# Binding the F100/E102 face of Aec69 with a nanobody: a design review

The site considered here poses a mixed chemical problem. Much of it is greasy strand surface, which rewards close-fitting nonpolar and aromatic side chains, but a carboxylate sits among those residues and needs a polar partner. A binder has to satisfy both demands in a small area. The target is Aec69, a protein from Gammaproteobacteria, and the sequence used may be one domain of it. The binder is a nanobody, a single antibody domain that makes contact mainly through three loops, CDR1, CDR2 and CDR3. Every structure and every effect on binding described below is a plausible estimate from a structure prediction model; none has been measured.

Target sequence: MIHLFKTCIITGVILGLTWSAPLRAQDQRYIGIRNTDTIWLPGNICAYQFRLDNGGNGEGFGPLTITLQLKDKYGQTLVTRKMETEAFGDSNATRTTDAFLETECVENVATTEIIKATEESNGHRVSLPLSVFDPQDYHPLLITVSGKNVN

Starting binder sequence: QVQLVESGGGSVQAGGSLRLSCAASGQTLSNMYFGWFRQAPGKEREGVAALNTASGRTYYADSVKGRFTVSLDNAKNTVYLQMNSLKPEDTALYYCAAFESGGTGSDVKSPPLYWGQGTQVTVSA

Predicted complex (target, then binder):
Amino acid sequence: MIHLFKTCIITGVILGLTWSAPLRAQDQRYIGIRNTDTIWLPGNICAYQFRLDNGGNGEGFGPLTITLQLKDKYGQTLVTRKMETEAFGDSNATRTTDAFLETECVENVATTEIIKATEESNGHRVSLPLSVFDPQDYHPLLITVSGKNVN
Amino acid sequence: QVQLVESGGGSVQAGGSLRLSCAASGQTLSNMYFGWFRQAPGKEREGVAALNTASGRTYYADSVKGRFTVSLDNAKNTVYLQMNSLKPEDTALYYCAAFESGGTGSDVKSPPLYWGQGTQVTVSA
Repeated sequence: MIHLFKTCIITGVILGLTWSAPLRAQDQRYIGIRNTDTIWLPGNICAYQFRLDNGGNGEGFGPLTITLQLKDKYGQTLVTRKMETEAFGDSNATRTTDAFLETECVENVATTEIIKATEESNGHRVSLPLSVFDPQDYHPLLITVSGKNVN
Repeated sequence: QVQLVESGGGSVQAGGSLRLSCAASGQTLSNMYFGWFRQAPGKEREGVAALNTASGRTYYADSVKGRFTVSLDNAKNTVYLQMNSLKPEDTALYYCAAFESGGTGSDVKSPPLYWGQGTQVTVSA
């Protein structure tokens, strides 16, 4: 019993056996992200629409810049682009935001990978840990996060 | 539900101008990509111009860039296509179309959700 308490304190509450750390602790910000549409525009432009949802601890996000890679089914990078968002998540009315990744259409897009993110905070651009992203729906486009999908 | 009605088609000589109109009814055009498409006999339908009604950004096929201008009149709920320096190869049936943006349940590369019936443009040499 006493050794289990020491182990639980070091590793957190029974996390090594049935659970890792408690997911979505109240001190963590969290962004659900899903692809909601892909629109083909004149001039061979593809607009990939994403919905971002503040599902975390209630702390909002400043404007984001998210670097995405579009990839084929073999994981080969087809294009790298930045997507910008407005600030969101400070209230229920602003809990979600939509953002568009617009790029020249390329064939064989199967997935998109988040490889970098920054947030504007107090007039400064700061790194946003990729661990805040939780891809919630990969239809029509699978979303992955760099470092989570490495075997 | 959005209903789209095109007007302004007709016959002109090469080098002439036409303005197409697409009146929308049933709801406002906010948060939509709005497009103009055309189809000539024996050819595939192609995108001509589009507008994002939220951002105001516009997109053009290379074949019309610099000659055609898409615009929106929010007060009239109407999208326009100004066509200048018309060429015989611009002869086609022109359609307006609308995409719903931000919709839940849209899950593939979406075709336009709403189409007009089309208006004919004929450009003679």

Numbering runs sequentially along each chain as shown, so the nanobody positions do not follow an antibody numbering scheme. On the target, the nonpolar part of the site includes I39, W40, L41, I45, A47 and F100, with P42 and G43 in a neighboring loop. E102 is the acid among them, and D37 and T38 lie along a more polar stretch. The starting design has no pose that the model places with confidence, so its contacts cannot be read residue by residue. Each mutant below is built from the best design so far and compared with it.

1. Y33W, in CDR1, seems to diminish affinity, by the model's estimate. The substitution exchanges one aromatic side chain for a larger one that lacks tyrosine's hydroxyl. Neither the starting design nor this mutant has a trustworthy pose, so there are no contacts to explain the predicted loss. The starting design remains the best design so far.

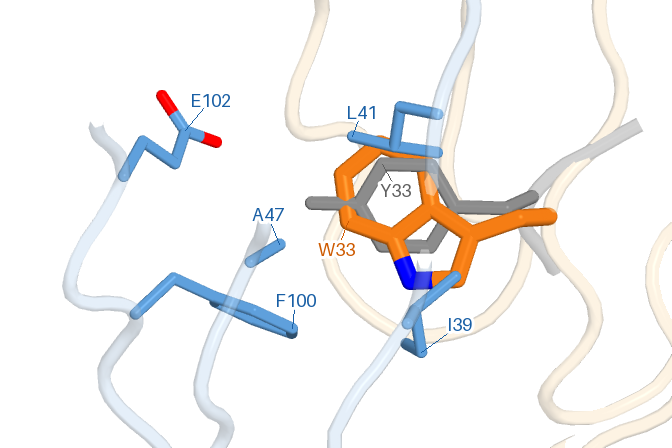
Close-up of Y33W, with the old side chain in gray, the new one in orange and target residues I39, L41, A47, F100 and E102 in blue. Each close-up shows one of several predicted models, with close polar atoms joined by dashes; the text counts only contacts that most of the models share.

2. Predicted binding to the target is what is examined for the M32V + S106D variant, and the result is a gain over the running best. M32 is in CDR1 and S106 in CDR3. The mutant has a readable pose, in which V32 rests against target F100, while D106 holds no lasting contact with the target. A compact nonpolar side chain plausibly suits the phenylalanine, but the two substitutions arrive together and the gain cannot be assigned to either. Both are carried forward in the new best design.

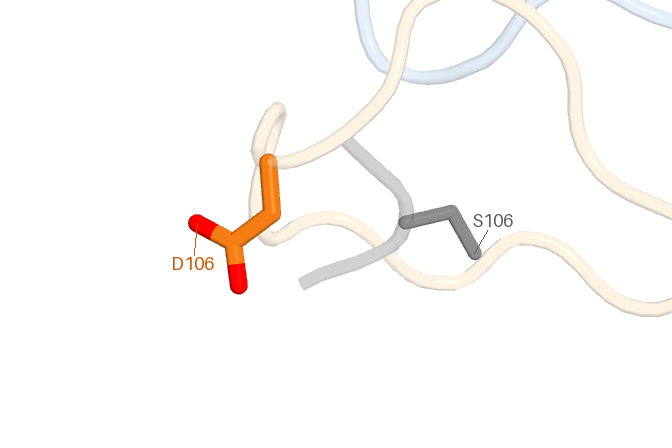
Close-up of S106D, with the old binder laid onto the new pose; no target residue is close enough to be drawn.

3. In our computational screen, Y59R (CDR2) with S101D (CDR3) was predicted to weaken binding by a wide margin. In the best design so far, Y59 lies against target L41, I45 and E102 and also hydrogen-bonds to E102. S101 only grazes T36, D37, Q49 and R51. The mutant has no dependable pose, so its new contacts are unknown. Arginine could in principle pair with E102, but it gives up the aromatic ring that covers L41 and I45, which may be part of the cost. The share owed to S101D is unresolved, and neither substitution is kept.

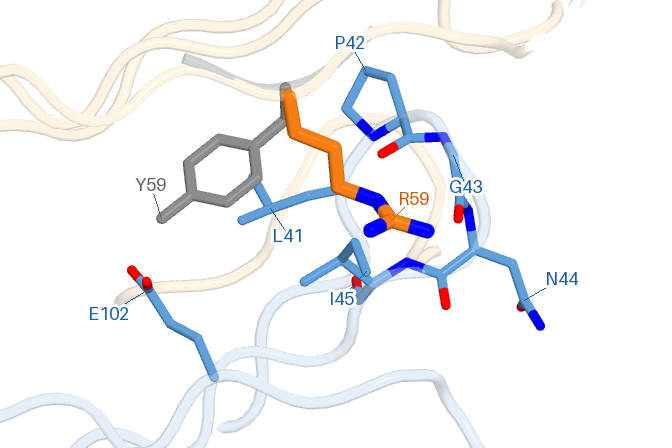
Close-up of Y59R, laid onto the earlier design's pose, with target residues L41, P42, G43, N44, I45 and E102.

4. For the Y33R + G105V variant, we'd expect binding to be far weaker than the running best's. In the best design so far, the CDR1 residue Y33 covers target I39, L41, A47 and F100 and hydrogen-bonds to E102. G105, in CDR3, merely brushes H139 and P140. The model finds no reliable pose for the mutant. A charged, non-aromatic side chain is probably a poor replacement amid so many nonpolar neighbors, though G105V may contribute to the loss. The best design is unchanged.

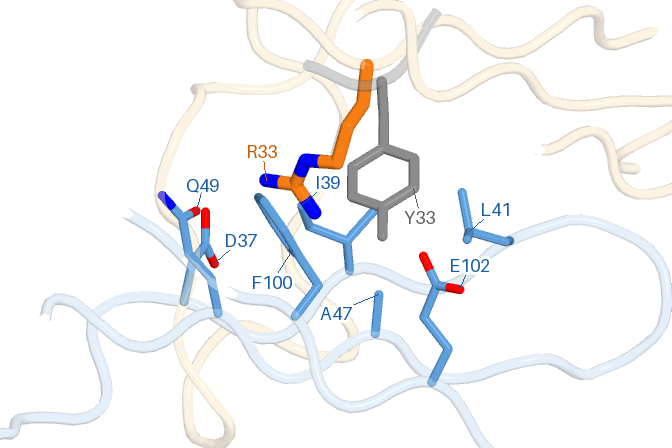
Close-up of Y33R, laid onto the earlier design's pose, with target residues D37, I39, L41, A47, Q49, F100 and E102.

5. Introducing S101V into the binder is predicted to keep its affinity for the target about where it was. In CDR3, S101 has only glancing contact with target T36, D37, Q49 and R51, whereas V101 lies against F100. The new nonpolar contact may simply offset what the small polar side chain was providing. With no predicted advantage, the substitution is not carried forward, and S101 stays.

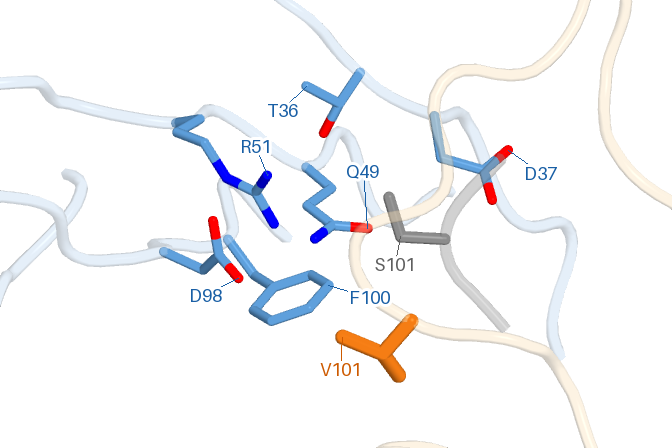
Close-up of S101V, with target residues T36, D37, Q49, R51, D98 and F100.

6. Y33W, now made in the best design so far, seems to diminish affinity severely, again as a prediction. Y33 begins with a broad nonpolar contact across target I39, L41, A47 and F100, plus its hydrogen bond to E102. The tryptophan mutant has no confident placement. Tryptophan keeps an aromatic surface but is bulkier and has no hydroxyl, so tyrosine's particular mix of size and polarity may be what counts here. The substitution is dropped.

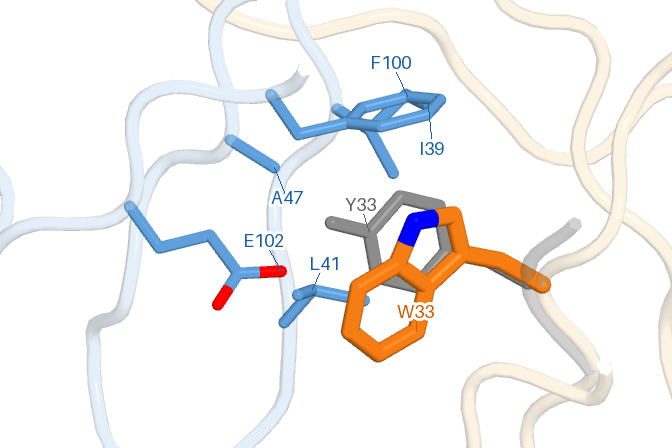
Close-up of Y33W, laid onto the earlier design's pose, with target residues I39, L41, A47, F100 and E102.

7. Predicted binding to the target is what is examined for the N52Y + D106T variant, and the result is a loss relative to the running best. N52, in CDR2, hydrogen-bonds to target E102; D106, in CDR3, has no stable partner on the target. The model gives no trustworthy pose for the mutant. Tyrosine is much larger than asparagine and may not fit in the same space beside E102, but the paired change at 106 prevents a firm assignment. N52 and D106 both remain.

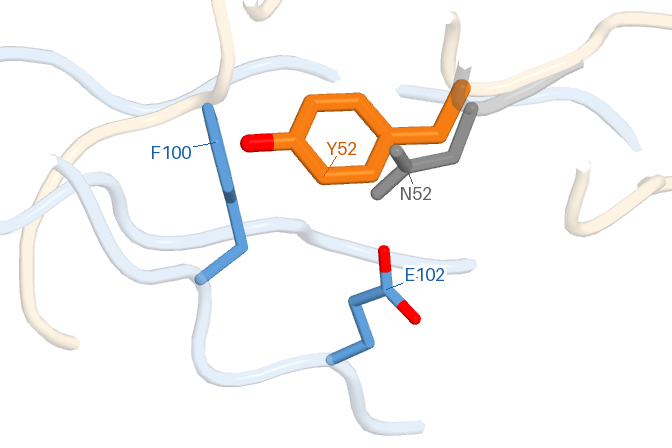
Close-up of N52Y, laid onto the earlier design's pose, with target residues F100 and E102.

8. In our computational screen, S110A, in CDR3, was predicted to strengthen binding. S110 hydrogen-bonds to target D37 and shares a backbone-to-backbone hydrogen bond with T38. A110 keeps no lasting contact with the target, and the whole pose shifts. On contacts alone this looks like a loss, so the local picture does not explain the predicted gain. A110 nevertheless enters the best design so far.

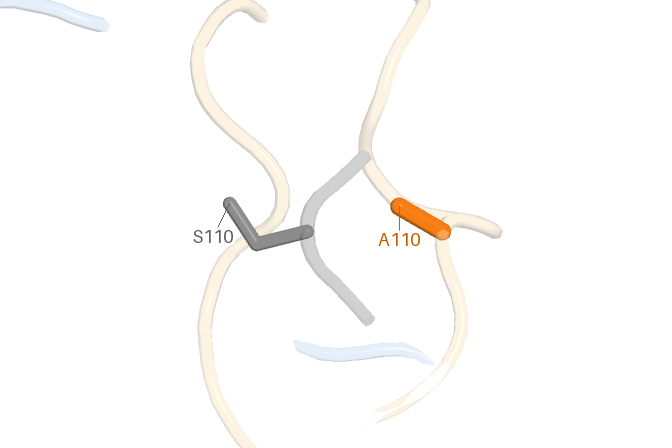
Close-up of S110A, with the old binder laid onto the new pose; no target residue is close enough to be drawn.

9. For the V32S + G105S variant, we'd expect binding to be weaker than the running best's. V32 in CDR1 sits against target F100, and S32 has little more than a glancing touch there. In CDR3, residue 105 trades a slight contact with P140 for an equally slight one with T36, and the pose moves. Serine's small polar side chain is likely a weaker match for a phenylalanine than valine is, though G105S may also matter. Neither substitution is retained.

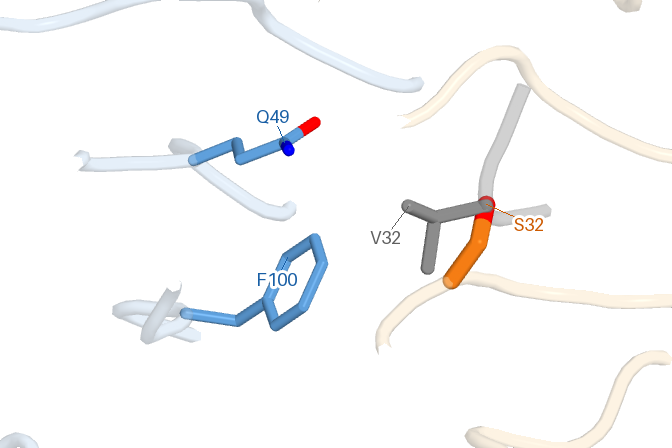
Close-up of V32S, with target residues Q49 and F100.

10. Introducing V32A and V108N into the binder is predicted to lower its affinity for the target. V32 gives up its contact with target F100, since A32 reaches nothing consistently. In CDR3, V108 has no stable target contact, while N108 forms a hydrogen bond to Y138 through its own backbone, in a shifted pose. Alanine may be too small to fill valine's place against F100. The new bond at 108 does not rescue the mutant, and the two effects cannot be separated. The best design stands.

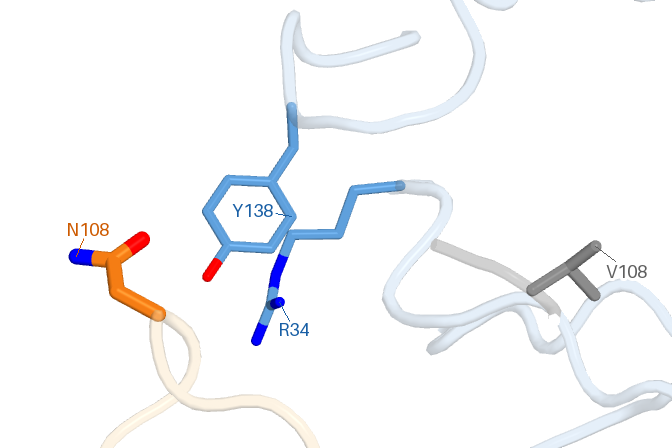
Close-up of V108N, with the old binder laid onto the new pose and target residues R34 and Y138.

11. V32L with E100K seems to diminish affinity, according to the model. V32 leaves target F100 once more, with L32 finding no steady partner. The binder's E100, in CDR3, lightly touches target D37 and I39, and K100 loses even that as the pose shifts. Leucine is as nonpolar as valine, so its greater size or different shape may be the difficulty, although the charge reversal at 100 could equally contribute. V32 and E100 are kept.

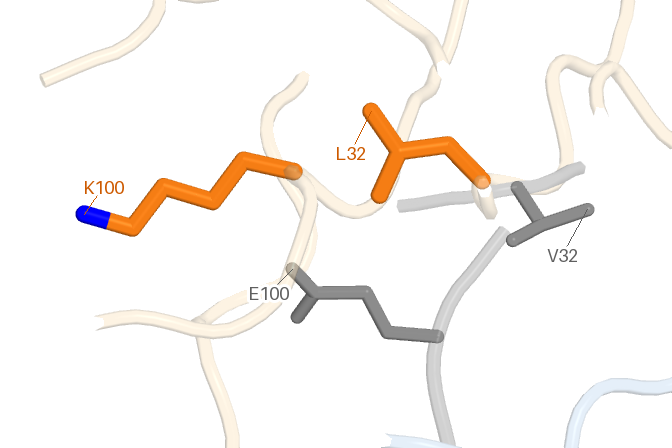
Close-up of V32L and E100K, with the old binder laid onto the new pose; no target residue is close enough to be drawn.

12. Predicted binding to the target is what is examined for the Y59G variant, and the result is a large loss relative to the running best. This CDR2 substitution stands alone, so the effect belongs to position 59. Y59 covers target L41 and I45 and both touches and hydrogen-bonds to E102. Glycine has no side chain to do any of this, which probably accounts for the loss, and the mutant has no confident pose. Y59 stays.

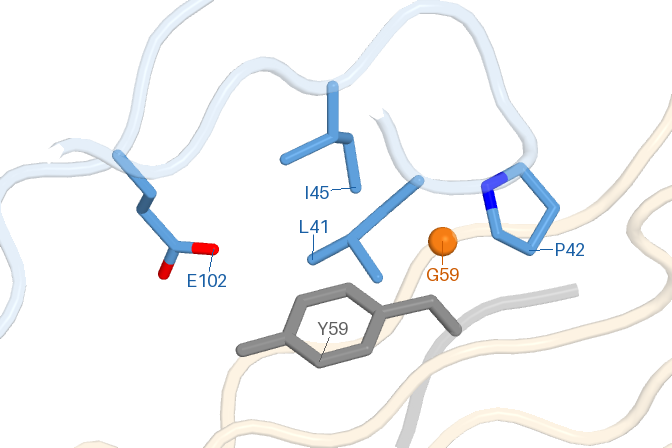
Close-up of Y59G, with target residues L41, P42, I45 and E102.

13. In our computational screen, S30I (CDR1) with T104I (CDR3) was predicted to weaken binding. Position 30 has no lasting target contact before or after. T104 skims target T38 and P140, and I104 loses that light contact. The extra nonpolar surface seems to find nothing to cover, but the contacts are too slight to account for the result or to divide it between the two changes. The best design is unaltered.

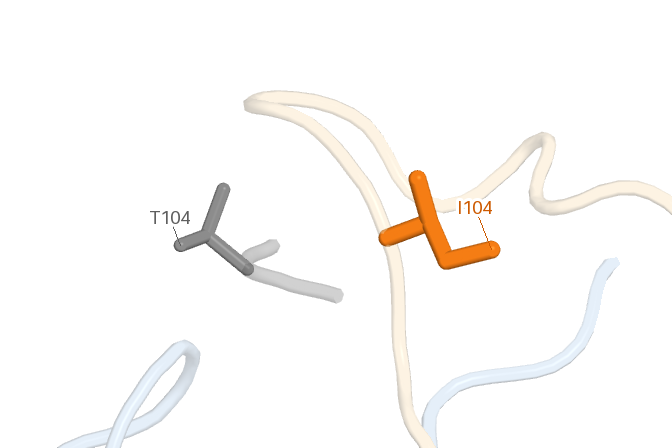
Close-up of T104I, with the old binder laid onto the new pose; no target residue is close enough to be drawn.

14. For the T104P variant, we'd expect binding to be stronger than the running best's. T104 only skims target T38 and P140, while P104 settles against C46 and C105. Elsewhere in CDR3, the binder's G102 gains backbone-to-backbone hydrogen bonds with target T38 and W40. Proline's rigidity may help hold the loop in a shape that allows these contacts. P104 joins the best design so far.

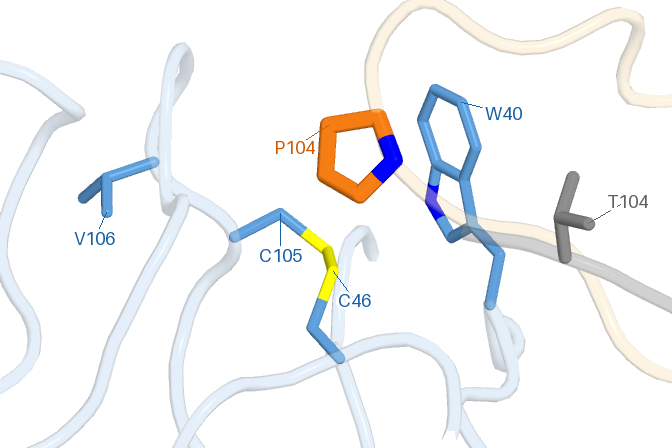
Close-up of T104P, with the old binder laid onto the new pose and target residues W40, C46, C105 and V106.

15. Introducing S55T and D107N into the binder is predicted to raise its affinity for the target. In CDR2, S55 has no steady contact, whereas T55 rests against target F100. In CDR3, position 107 has no lasting partner either before or after. Threonine's additional methyl group plausibly supplies the new nonpolar contact, yet D107N may still contribute, and nothing here isolates the two. Both go forward in the new best design.

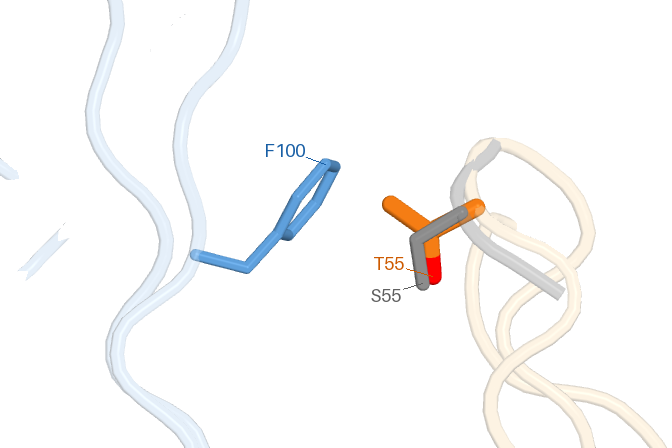
Close-up of S55T, with target residue F100.

16. F99Y with G102P, both in CDR3, seems to diminish affinity greatly, in the model's judgment. F99 lies against target L41 and P42, and Y99 moves to I39 and L41. G102 loses its backbone hydrogen bonds with T38 and W40, leaving P102 with faint contact to T36 and D37. The pose shifts, and P104 loses its contact with C46. Proline has no backbone N–H, so it is a poor candidate for backbone pairing, which may explain part of the loss; F99Y remains a possible contributor. Neither substitution is adopted.

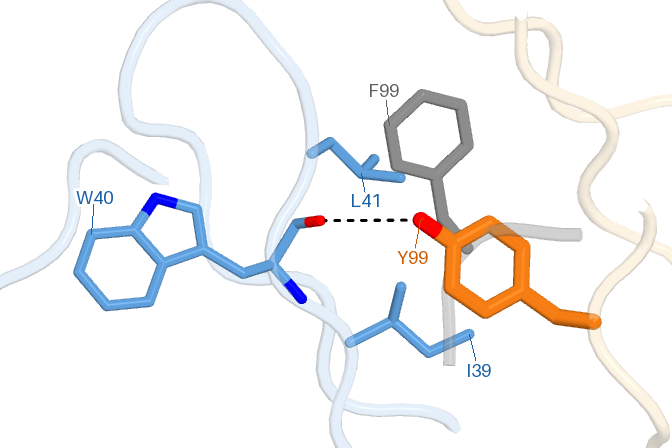
Close-up of F99Y, with the old binder laid onto the new pose and target residues I39, W40 and L41.

The best design overall is therefore the one reached with S55T and D107N. It differs from the start by M32V, S55T, T104P, S106D, D107N and S110A. It is predicted to bind far better than the starting design, and its modelled interface is confident.

Final binder sequence: QVQLVESGGGSVQAGGSLRLSCAASGQTLSNVYFGWFRQAPGKEREGVAALNTATGRTYYADSVKGRFTVSLDNAKNTVYLQMNSLKPEDTALYYCAAFESGGPGDNVKAPPLYWGQGTQVTVSA

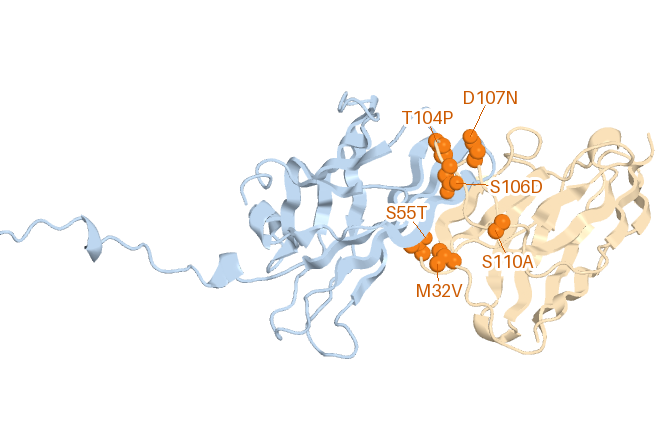
The whole final complex, with the target in pale blue, the binder in pale orange and the side chains that differ from the start shown as orange spheres.

What this target wants, as far as the predictions go, is a nonpolar surface with polar groups placed to meet E102. Y33 and Y59 carry much of that work, each combining an aromatic contact with a hydrogen bond to E102. The predictions favor keeping both tyrosines. Tryptophan at 33 and glycine at 59 each fare badly alone, and arginine fares badly at both positions, though always with a second substitution. N52 also hydrogen-bonds to E102, and R57 forms a salt bridge with it. A polar residue at 52 and a positive charge at 57 therefore look sensible, although 57 is never varied and the loss with N52Y is shared with D106T.

Around target F100, the model favors small, snug nonpolar contacts from V32, A54 and T55. Serine, alanine and leucine at 32 all appear in weaker mutants, always beside another change, so valine is the safer choice rather than a proven requirement. A50 lies against target P42.

In CDR3, F99 covers target L41 and P42, and an aromatic, nonpolar side chain seems suitable there. G102 should probably stay glycine, since its backbone pairs with T38 and W40. P104, supported by a substitution made alone, rests against C46, whereas isoleucine there came with a loss shared with S30I. S101 hydrogen-bonds to D37 in the final model but tolerates valine in an earlier design. Alanine at 110 is favored for reasons the contacts do not reveal.

The predictions advise against disturbing the tyrosines, crowding the space near E102, or replacing G102 with proline. They also offer a caution: a new contact is no guarantee of a better design, and a lost one does not always mean a worse one.